Biochemist: The target is 30S ribosomal protein S15 from Candidatus Legionella polyplacis: MSNDSYIVKENINYDTGSVDVQISLMTSRIKYLTDHFKNNRNDFHSKLGLKKLVNKRKKLLKYLKRTNIDKYKEIIDNLNLRDSY

The starting antibody Fv, its heavy (HC) and light (LC) chains each numbered sequentially, is: VH: QVQLQQSGPELVRPGASVKISCKASGYNFTSYLMNWVKQRPGQGLEWIGWIYPLSGVTKYNEKFKGKATLTVDKSSSTAFMQLSSLTSEDSAVYFCATGFDLDLSYWGQGTTVTVSS VL: DIVMTQAAFSNPVTLGTSASISCRSSKSIVDSFGFTYLYWYLQRPGQSPQLLIYRVSNRASGVPDRFSGSGSGTDFALRISRVEAEDVGVYYCGQSLNGLFTFGTGTKLELK

The two are predicted to dock like this:
């Protein structure tokens, strides 16, 4: 509880969907934006959004690994992510 | 090629329940939200809710809490919506729809539910 | 709830001319990452809805380039250049901020 204060703030700031759904949505968006940048170099707003998304997903994955290792492994496998969080 | 194939039309009595299905193919079923959308005759689109098939987590439009229940069968890549305590207001076409980023890129053909009074 | 407002009818258009359909959201639909969750769908008579435009201005796969989306803040538009007979139908704007979807009531495109 004490080391989760910033995560509690983040949960207050957005829809209360579960952490695994948020990670899935962020992963889909990251994949889309990564492909978009290969073909559309001038979209600077999307580049900033992509960096924010990657950082936020990293935080959520670290949180999930710490709090529910079985769900973490399940989502990593489902989304084809490296287990490096 | 992504396809969403829905179950056939339903004719039901008031007060009964009905369960309609949406079989997905051509993509990783557990990676994307499955949405359900209602359209009454001559009316617009109304979002019911989504389910995340990997974990079964759901989100509902408040209007449909207690009316709709969303489930999945991961092994058959099939999503289900159960409608309970049917009234004439539930007579509509119901669509399943999915997309990769909170969009609705792919739609089923629709399932007509008719509640006879 | 975020209410999406559309007029029920566009002005009737002649084949080959342009049409514009407006949509207004009751609140900002921009998330904390800077993405605007505004979408356009076409439902032709007797068919399922079809995604045309995602995130304001991006055409979905297979959508002709005569369809374009624009807007910012709370005011959005879909433009159809060189309207064809197959463009007849009802156009819905929609938003999905925070995983909560709402649709406009639809704008019917009619030919003269």
């Amino acid at each position: 509880m004490s080391n989760d204060s910033y995560i509690v703030k983040e949960n207050i700031n957005y829809d209360t969907g579960s952490v695994d759904v948020q990670i899935s949505l962020m992963t889909s968006r990251i994949k889309y934006l990564t492909d978009h940048f290969k073909n559309n170099r001038n979209d600077f707003h999307s580049k900033l959004g992509l960096k924010k998304l990657v950082n936020k997903r990293k935080k959520l994955l670290k949180y999930l690994k710490r709090t529910n290792i079985d769900k973490y492994k399940e989502i990593i496998d489902n989304l084809n992510l490296r287990d490096s969080y | 090629q992504v396809q969403l194939q829905q179950s056939g039309p339903e004719l039901v009595r008031p007060g009964a329940s009905v369960k309609i299905s949406c079989k997905a193919s051509g993509y990783n079923f557990t990676s994307y939200l499955m949405n359900w959308v209602k359209q009454r005759p001559g009316q617009g689109l109304e979002w019911i809710g989504w389910i995340y098939p990997l974990s079964g987590v759901t989100k509902y439009n408040e209007k449909f809490k207690g009316k709709a229940t969303l489930t999945v069968d991961k092994s058959s890549s099939t999503a289900f919506m159960q409608l309970s305590s049917l009234t004439s207001e539930d007579s509509a076409v119901y669509f399943c729809a999915t997309g990769f980023d909170l969009d609705l890129s792919y739609w089923g053909q629709g399932t007509t539910v008719t509640v006879s009074s | 709830d975020i209410v999406m407002t559309q007029a029920a009818f566009s002005n009737p258009v002649t084949l080959g001319t342009s049409a514009s359909i407006s949509c207004r959201s009751s609140k900002s639909i921009v998330d904390s990452f800077g993405f605007t969750y505004l979408y356009w769908y076409l439902q032709r008579p007797g068919q399922s809805p079809q995604l045309l435009i995602y995130r304001v201005s991006n055409r979905a796969s297979g959508v002709p380039d005569r369809f374009s989306g624009s807007g910012s803040g709370t005011d959005f538009a879909l433009r159809i250049s060189r309207v064809e007979a197959e463009d007849v139908g009802v156009y819905y704007c929609g938003q999905s901020l925070n995983g909560l979807f709402t649709f406009g009531t639809g704008t019917k495109l009619e030919l003269k």

Structural biologist: The structures and binding effects are all computed, not measured, and may be mistaken.

Biochemist: What does the first trial, HC F100T, do?

Structural biologist: It is expected to help, and becomes the parent. Ring packing on target Y32 is lost, while the backbone hydrogen bond to target S28 stays. The pose also shifts, so no single contact explains the gain.

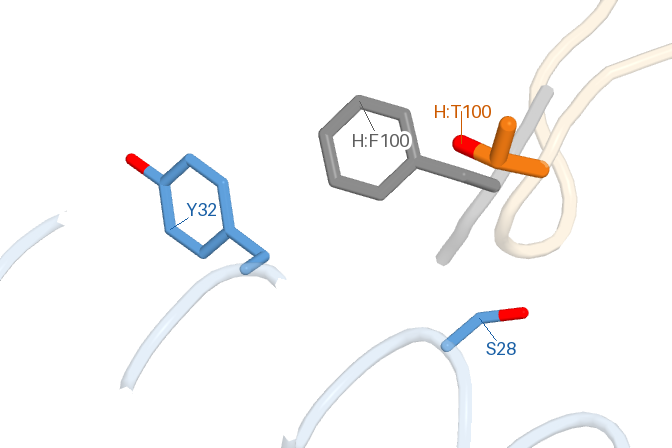
HC F100T beside target S28 and Y32, with the old side chain gray, the new one orange and target residues blue. Only one of the repeated predictions is pictured each time, with dashes for its possible hydrogen bonds; the discussion ignores those that don't recur across predictions.

Biochemist: And HC S31I + LC Y37D?

Structural biologist: Predicted binding is improved, and both edits carry forward. HC I31 keeps the backbone hydrogen bond to target S24 and adds packing against target N78 and L79. LC D37 replaces a hydrogen bond to target R29 with a salt bridge. Either the added burial or the charge pairing could be responsible, and the pose shifts again.

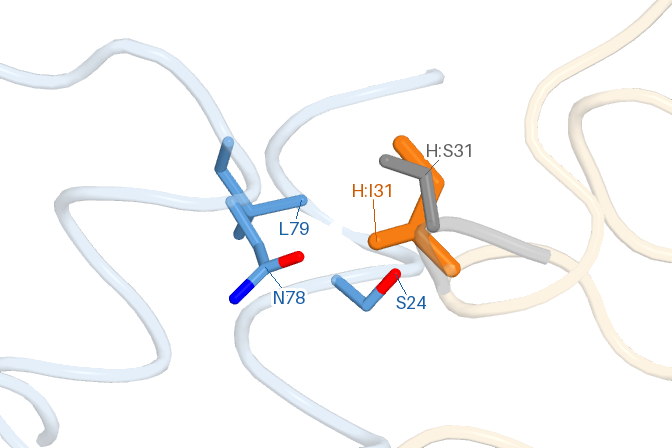
HC S31I with target S24, N78 and L79.

Biochemist: What about HC L33V + LC F33Y?

Structural biologist: That is computed to be unfavorable, so the parent stays. The shorter HC valine no longer reaches target L25. The LC tyrosine still lies against target K52, L53 and K56 but loses M26. Either loss might matter.

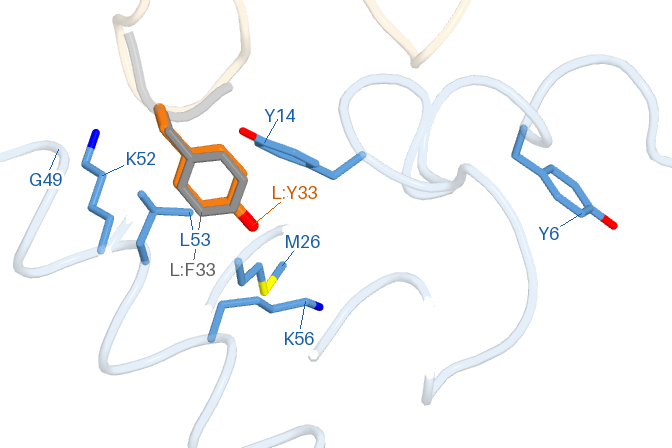
LC F33Y near target M26, K52, L53 and K56.

Biochemist: How does HC D101G + HC L102N fare?

Structural biologist: The pair is expected to hurt. Glycine gives up the salt bridge to target R29, and asparagine loses leucine's hydrophobic contact with target L25. Neighboring HC T100 also loses its bond to target S28, so the cost may be spread along the loop.

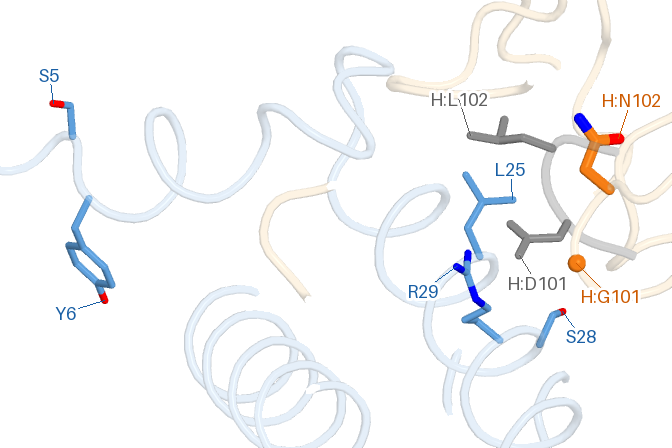
HC D101G + HC L102N beside target L25, S28 and R29.

Biochemist: And LC F33Y alone?

Structural biologist: Predicted binding is essentially unchanged, and the parent keeps phenylalanine. Contact with target M26 again disappears, apparently at little cost. That points to HC L33V as the likely liability in the earlier pair.

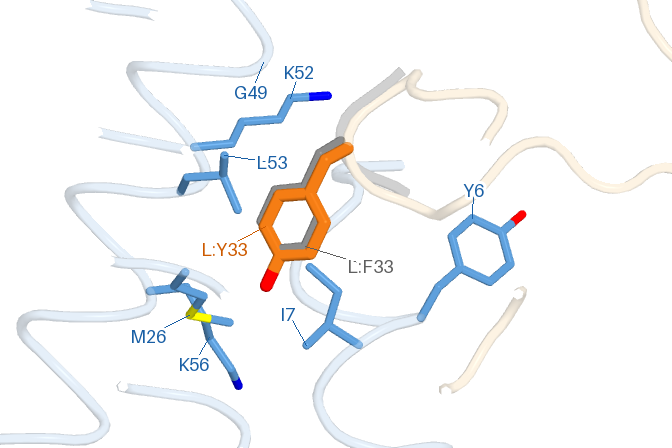
LC F33Y alone, with target M26, K52, L53 and K56.

Biochemist: What happens with LC F33Y + LC D37R?

Structural biologist: Predicted binding is sharply reduced. Arginine puts a positive charge beside target R29, where aspartate forms a salt bridge, and the tyrosine loses target M26 and K56. Since LC F33Y alone is tolerated, the charge reversal is the probable cause.

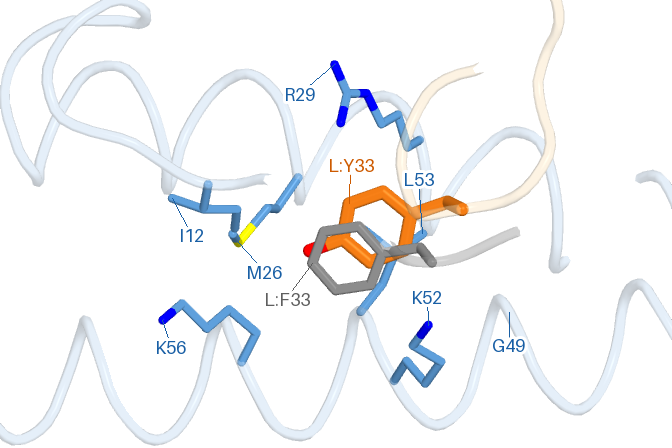
LC F33Y among target M26, R29, K52, L53 and K56.

Biochemist: What about HC S55G?

Structural biologist: It is computed to be unfavorable. Serine hydrogen-bonds to target D20, whereas glycine only grazes it. The missing hydroxyl is the simplest explanation, although glycine may also loosen the loop.

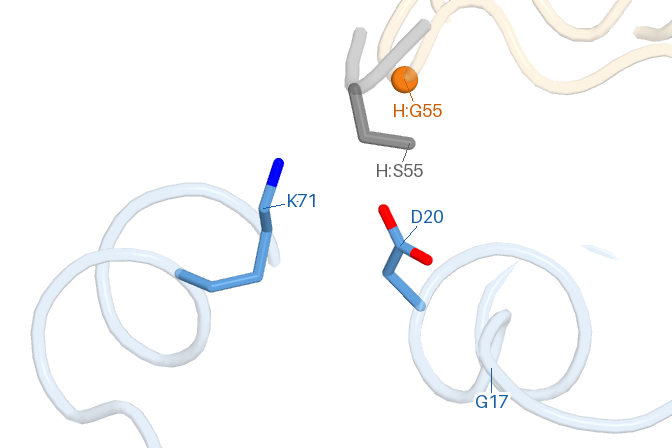
HC S55G near target G17, D20 and K71.

Biochemist: And HC L33T + HC S55D?

Structural biologist: These are expected to hurt badly. In the parent, the leucine touches target L25 and the serine bonds to target D20. The variant cannot be placed reliably, so its contacts are unknown. Lost hydrophobic packing and repulsion between aspartates are plausible guesses.

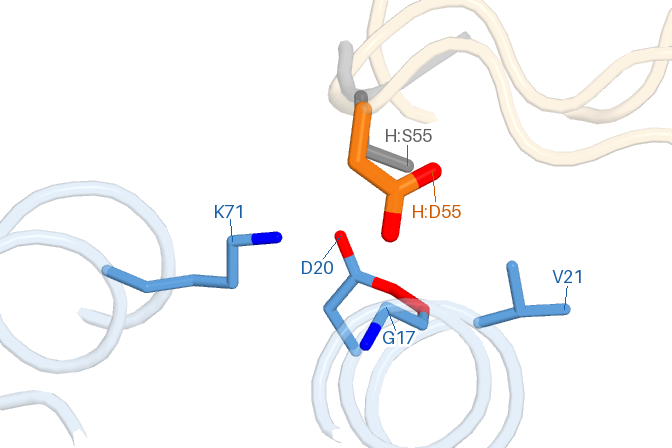
HC S55D laid onto the parent's pose, near target G17, D20, V21 and K71.

Biochemist: How about HC Y52L + HC L102I?

Structural biologist: The combination is computed to be strongly unfavorable. HC L52 still touches target D20 and V21 but loses tyrosine's packing and hydrogen bond with target S24, whose bond to HC I31 also goes. HC I102 retains contact with target L25. That makes the missing tyrosine the likelier cause, though neither edit is isolated.

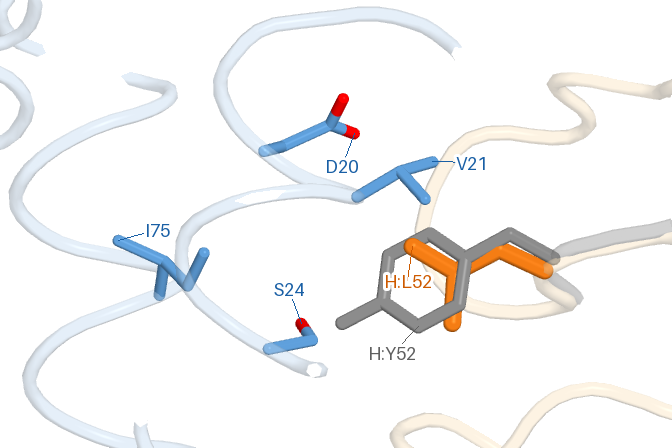
HC Y52L with target D20, V21, S24 and I75.

Biochemist: What does HC T100V + LC F33L do?

Structural biologist: Predicted binding is reduced. Valine rests against target S28 and Y32 but lacks the backbone bond to S28. Leucine keeps only target K52, losing M26, L53 and K56, which suggests that this patch suits a broad ring. Other contacts around target Y32 rearrange too, so the cause is uncertain.

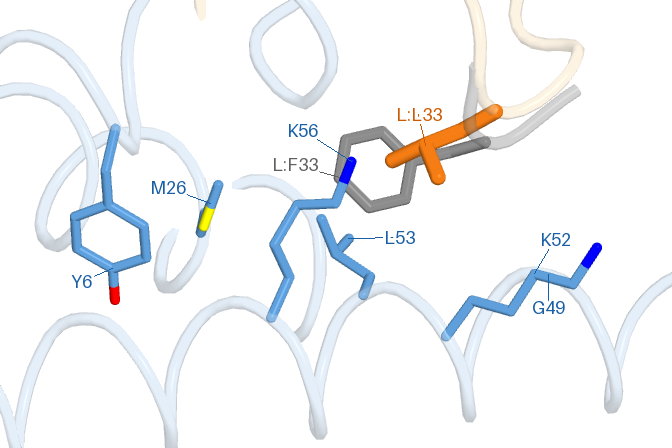
LC F33L beside target M26, K52, L53 and K56.

Biochemist: And HC I31N?

Structural biologist: It is expected to hurt. The backbone bond to target S24 stays, and both HC N31 and HC T30 gain hydrogen bonds to target N78, but packing on target L79 goes. Hydrophobic contact seems worth more here, perhaps because polar groups must shed water before pairing.

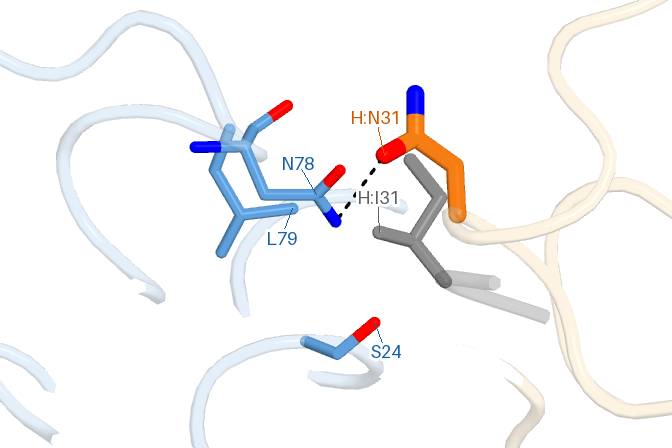
HC I31N with target S24, N78 and L79.

Biochemist: What about HC T100P + LC L100Y?

Structural biologist: This pair is computed to be favorable and becomes the parent. Proline trades the backbone bond to target S28 for packing on target Y32, and may stiffen the loop. Neither residue at LC 100 touches the target consistently. Elsewhere, HC T30 bonds to target N78 and HC L33 reaches target V21, while HC Y52 and LC Y54 lose hydrogen bonds to target S24 and Y32, respectively. Neither edit can take sole credit.

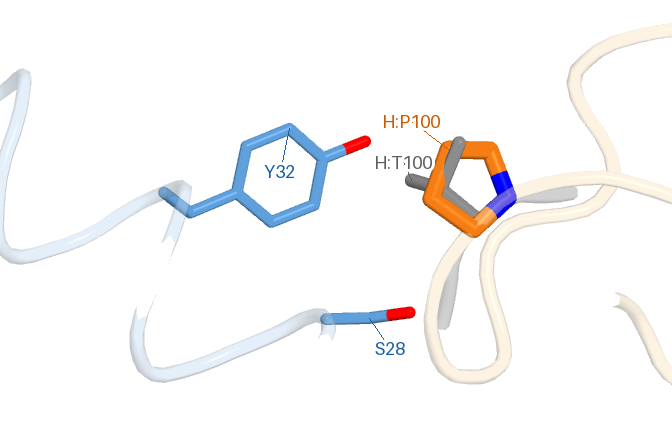
HC T100P beside target S28 and Y32.

Biochemist: How does HC Y52F + HC D101E compare?

Structural biologist: Predicted binding is reduced relative to the new parent. Without its hydroxyl, the ring loses a hydrogen bond to target N78 and contact with target I75. Glutamate preserves the salt bridge to target R29 but loses the backbone bond to target S28. Either conservative edit could disturb a close fit.

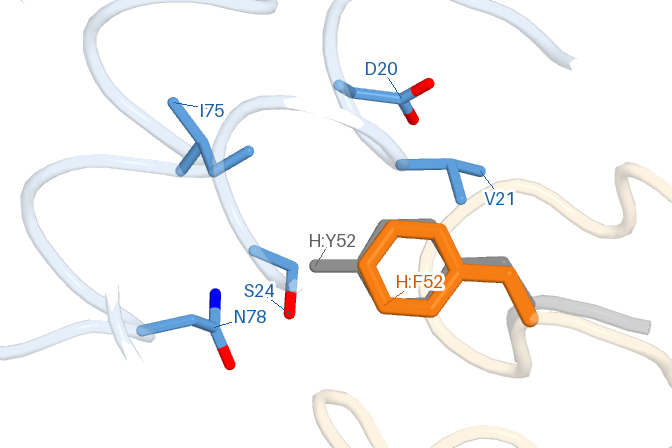
HC Y52F among target D20, V21, S24, I75 and N78.

Biochemist: And HC T30Y + HC L102D?

Structural biologist: They are expected to hurt greatly. No dependable pose emerges, so any reason is tentative. Tyrosine may disrupt threonine's hydrogen bonds to target N78, and aspartate would put a charge where leucine meets hydrophobic target L25.

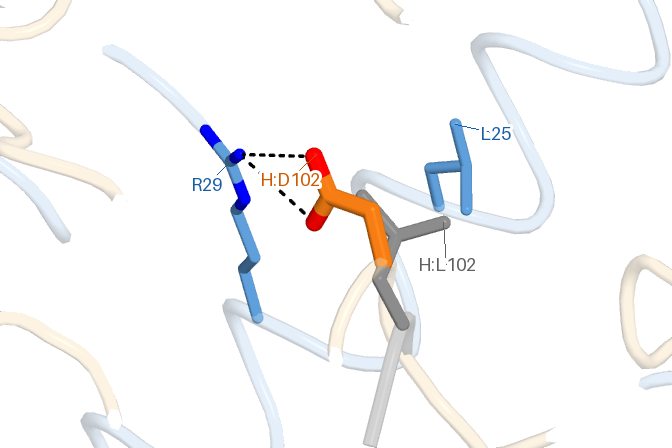
HC L102D with target L25 and R29.

Biochemist: What happens with HC N28D + HC P100V?

Structural biologist: That is computed to be highly unfavorable. HC residue 28 only brushes target N78 either way. Valine loses proline's packing on target Y32 while restoring the backbone bond to target S28, and HC T30 loses its bonds to target N78. A changed loop shape could contribute, but the contacts don't readily explain so large a drop.

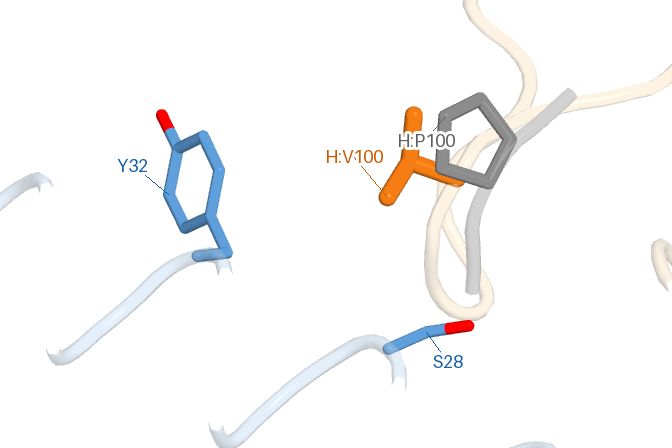
HC P100V near target S28 and Y32.

Biochemist: And HC D103N + LC F33Y?

Structural biologist: Predicted binding is about unchanged, so the parent stands. Asparagine keeps the hydrogen bond to target Y32, though not the packing, suggesting that this charge is dispensable. The tyrosine again loses only target M26.

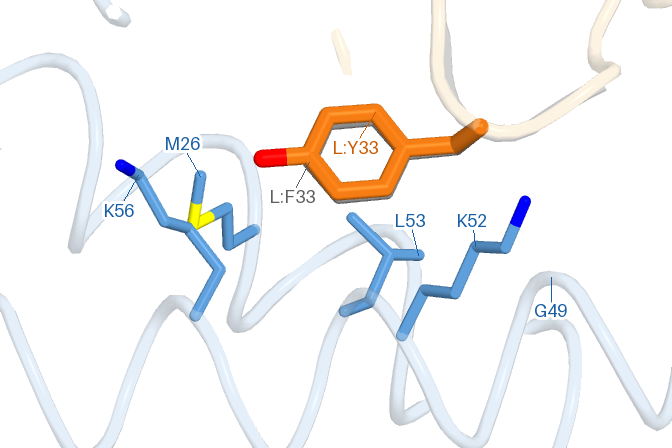
LC F33Y with target M26, G49, K52, L53 and K56.

Biochemist: Which design is best overall?

Structural biologist: The one carrying HC S31I + HC F100P + LC Y37D + LC L100Y, with a confidently modelled interface and predicted binding greatly improved over the start: VH: QVQLQQSGPELVRPGASVKISCKASGYNFTIYLMNWVKQRPGQGLEWIGWIYPLSGVTKYNEKFKGKATLTVDKSSSTAFMQLSSLTSEDSAVYFCATGPDLDLSYWGQGTTVTVSS VL: DIVMTQAAFSNPVTLGTSASISCRSSKSIVDSFGFTDLYWYLQRPGQSPQLLIYRVSNRASGVPDRFSGSGSGTDFALRISRVEAEDVGVYYCGQSLNGYFTFGTGTKLELK

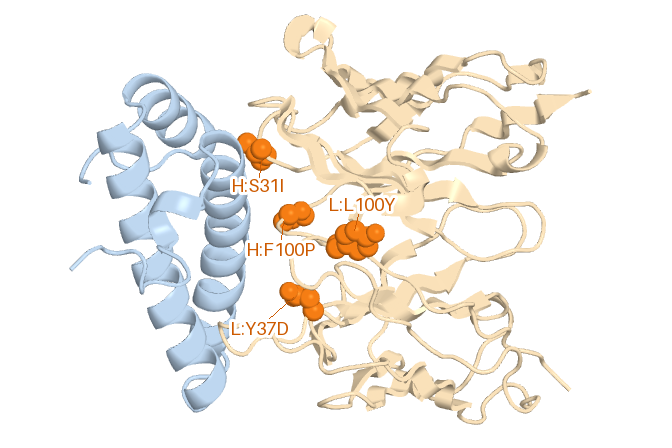
The final complex, with the target pale blue, the binder pale orange and side chains that differ from the start as orange spheres.

Biochemist: So what does this target want from a binder?

Structural biologist: The predictions favor acidic partners for target R29, supplied by HC D101, LC D31 and LC D37, alongside hydrophobic cover for the target's helices. That means leucines at HC 33 and 102 against target L25, isoleucine at HC 31, and an aromatic ring at LC 33, either phenylalanine or tyrosine, across target K52, L53 and K56. They also favor serine at HC 55 for target D20, tyrosine at HC 52 over target V21 and S24, and proline at HC 100 beside target Y32, seen only together with LC Y100.

Many of these preferences are inferred from paired edits. With that caution, the predictions argue against positive charge at LC 37, acid facing target D20, and shorter or polar side chains against target L25.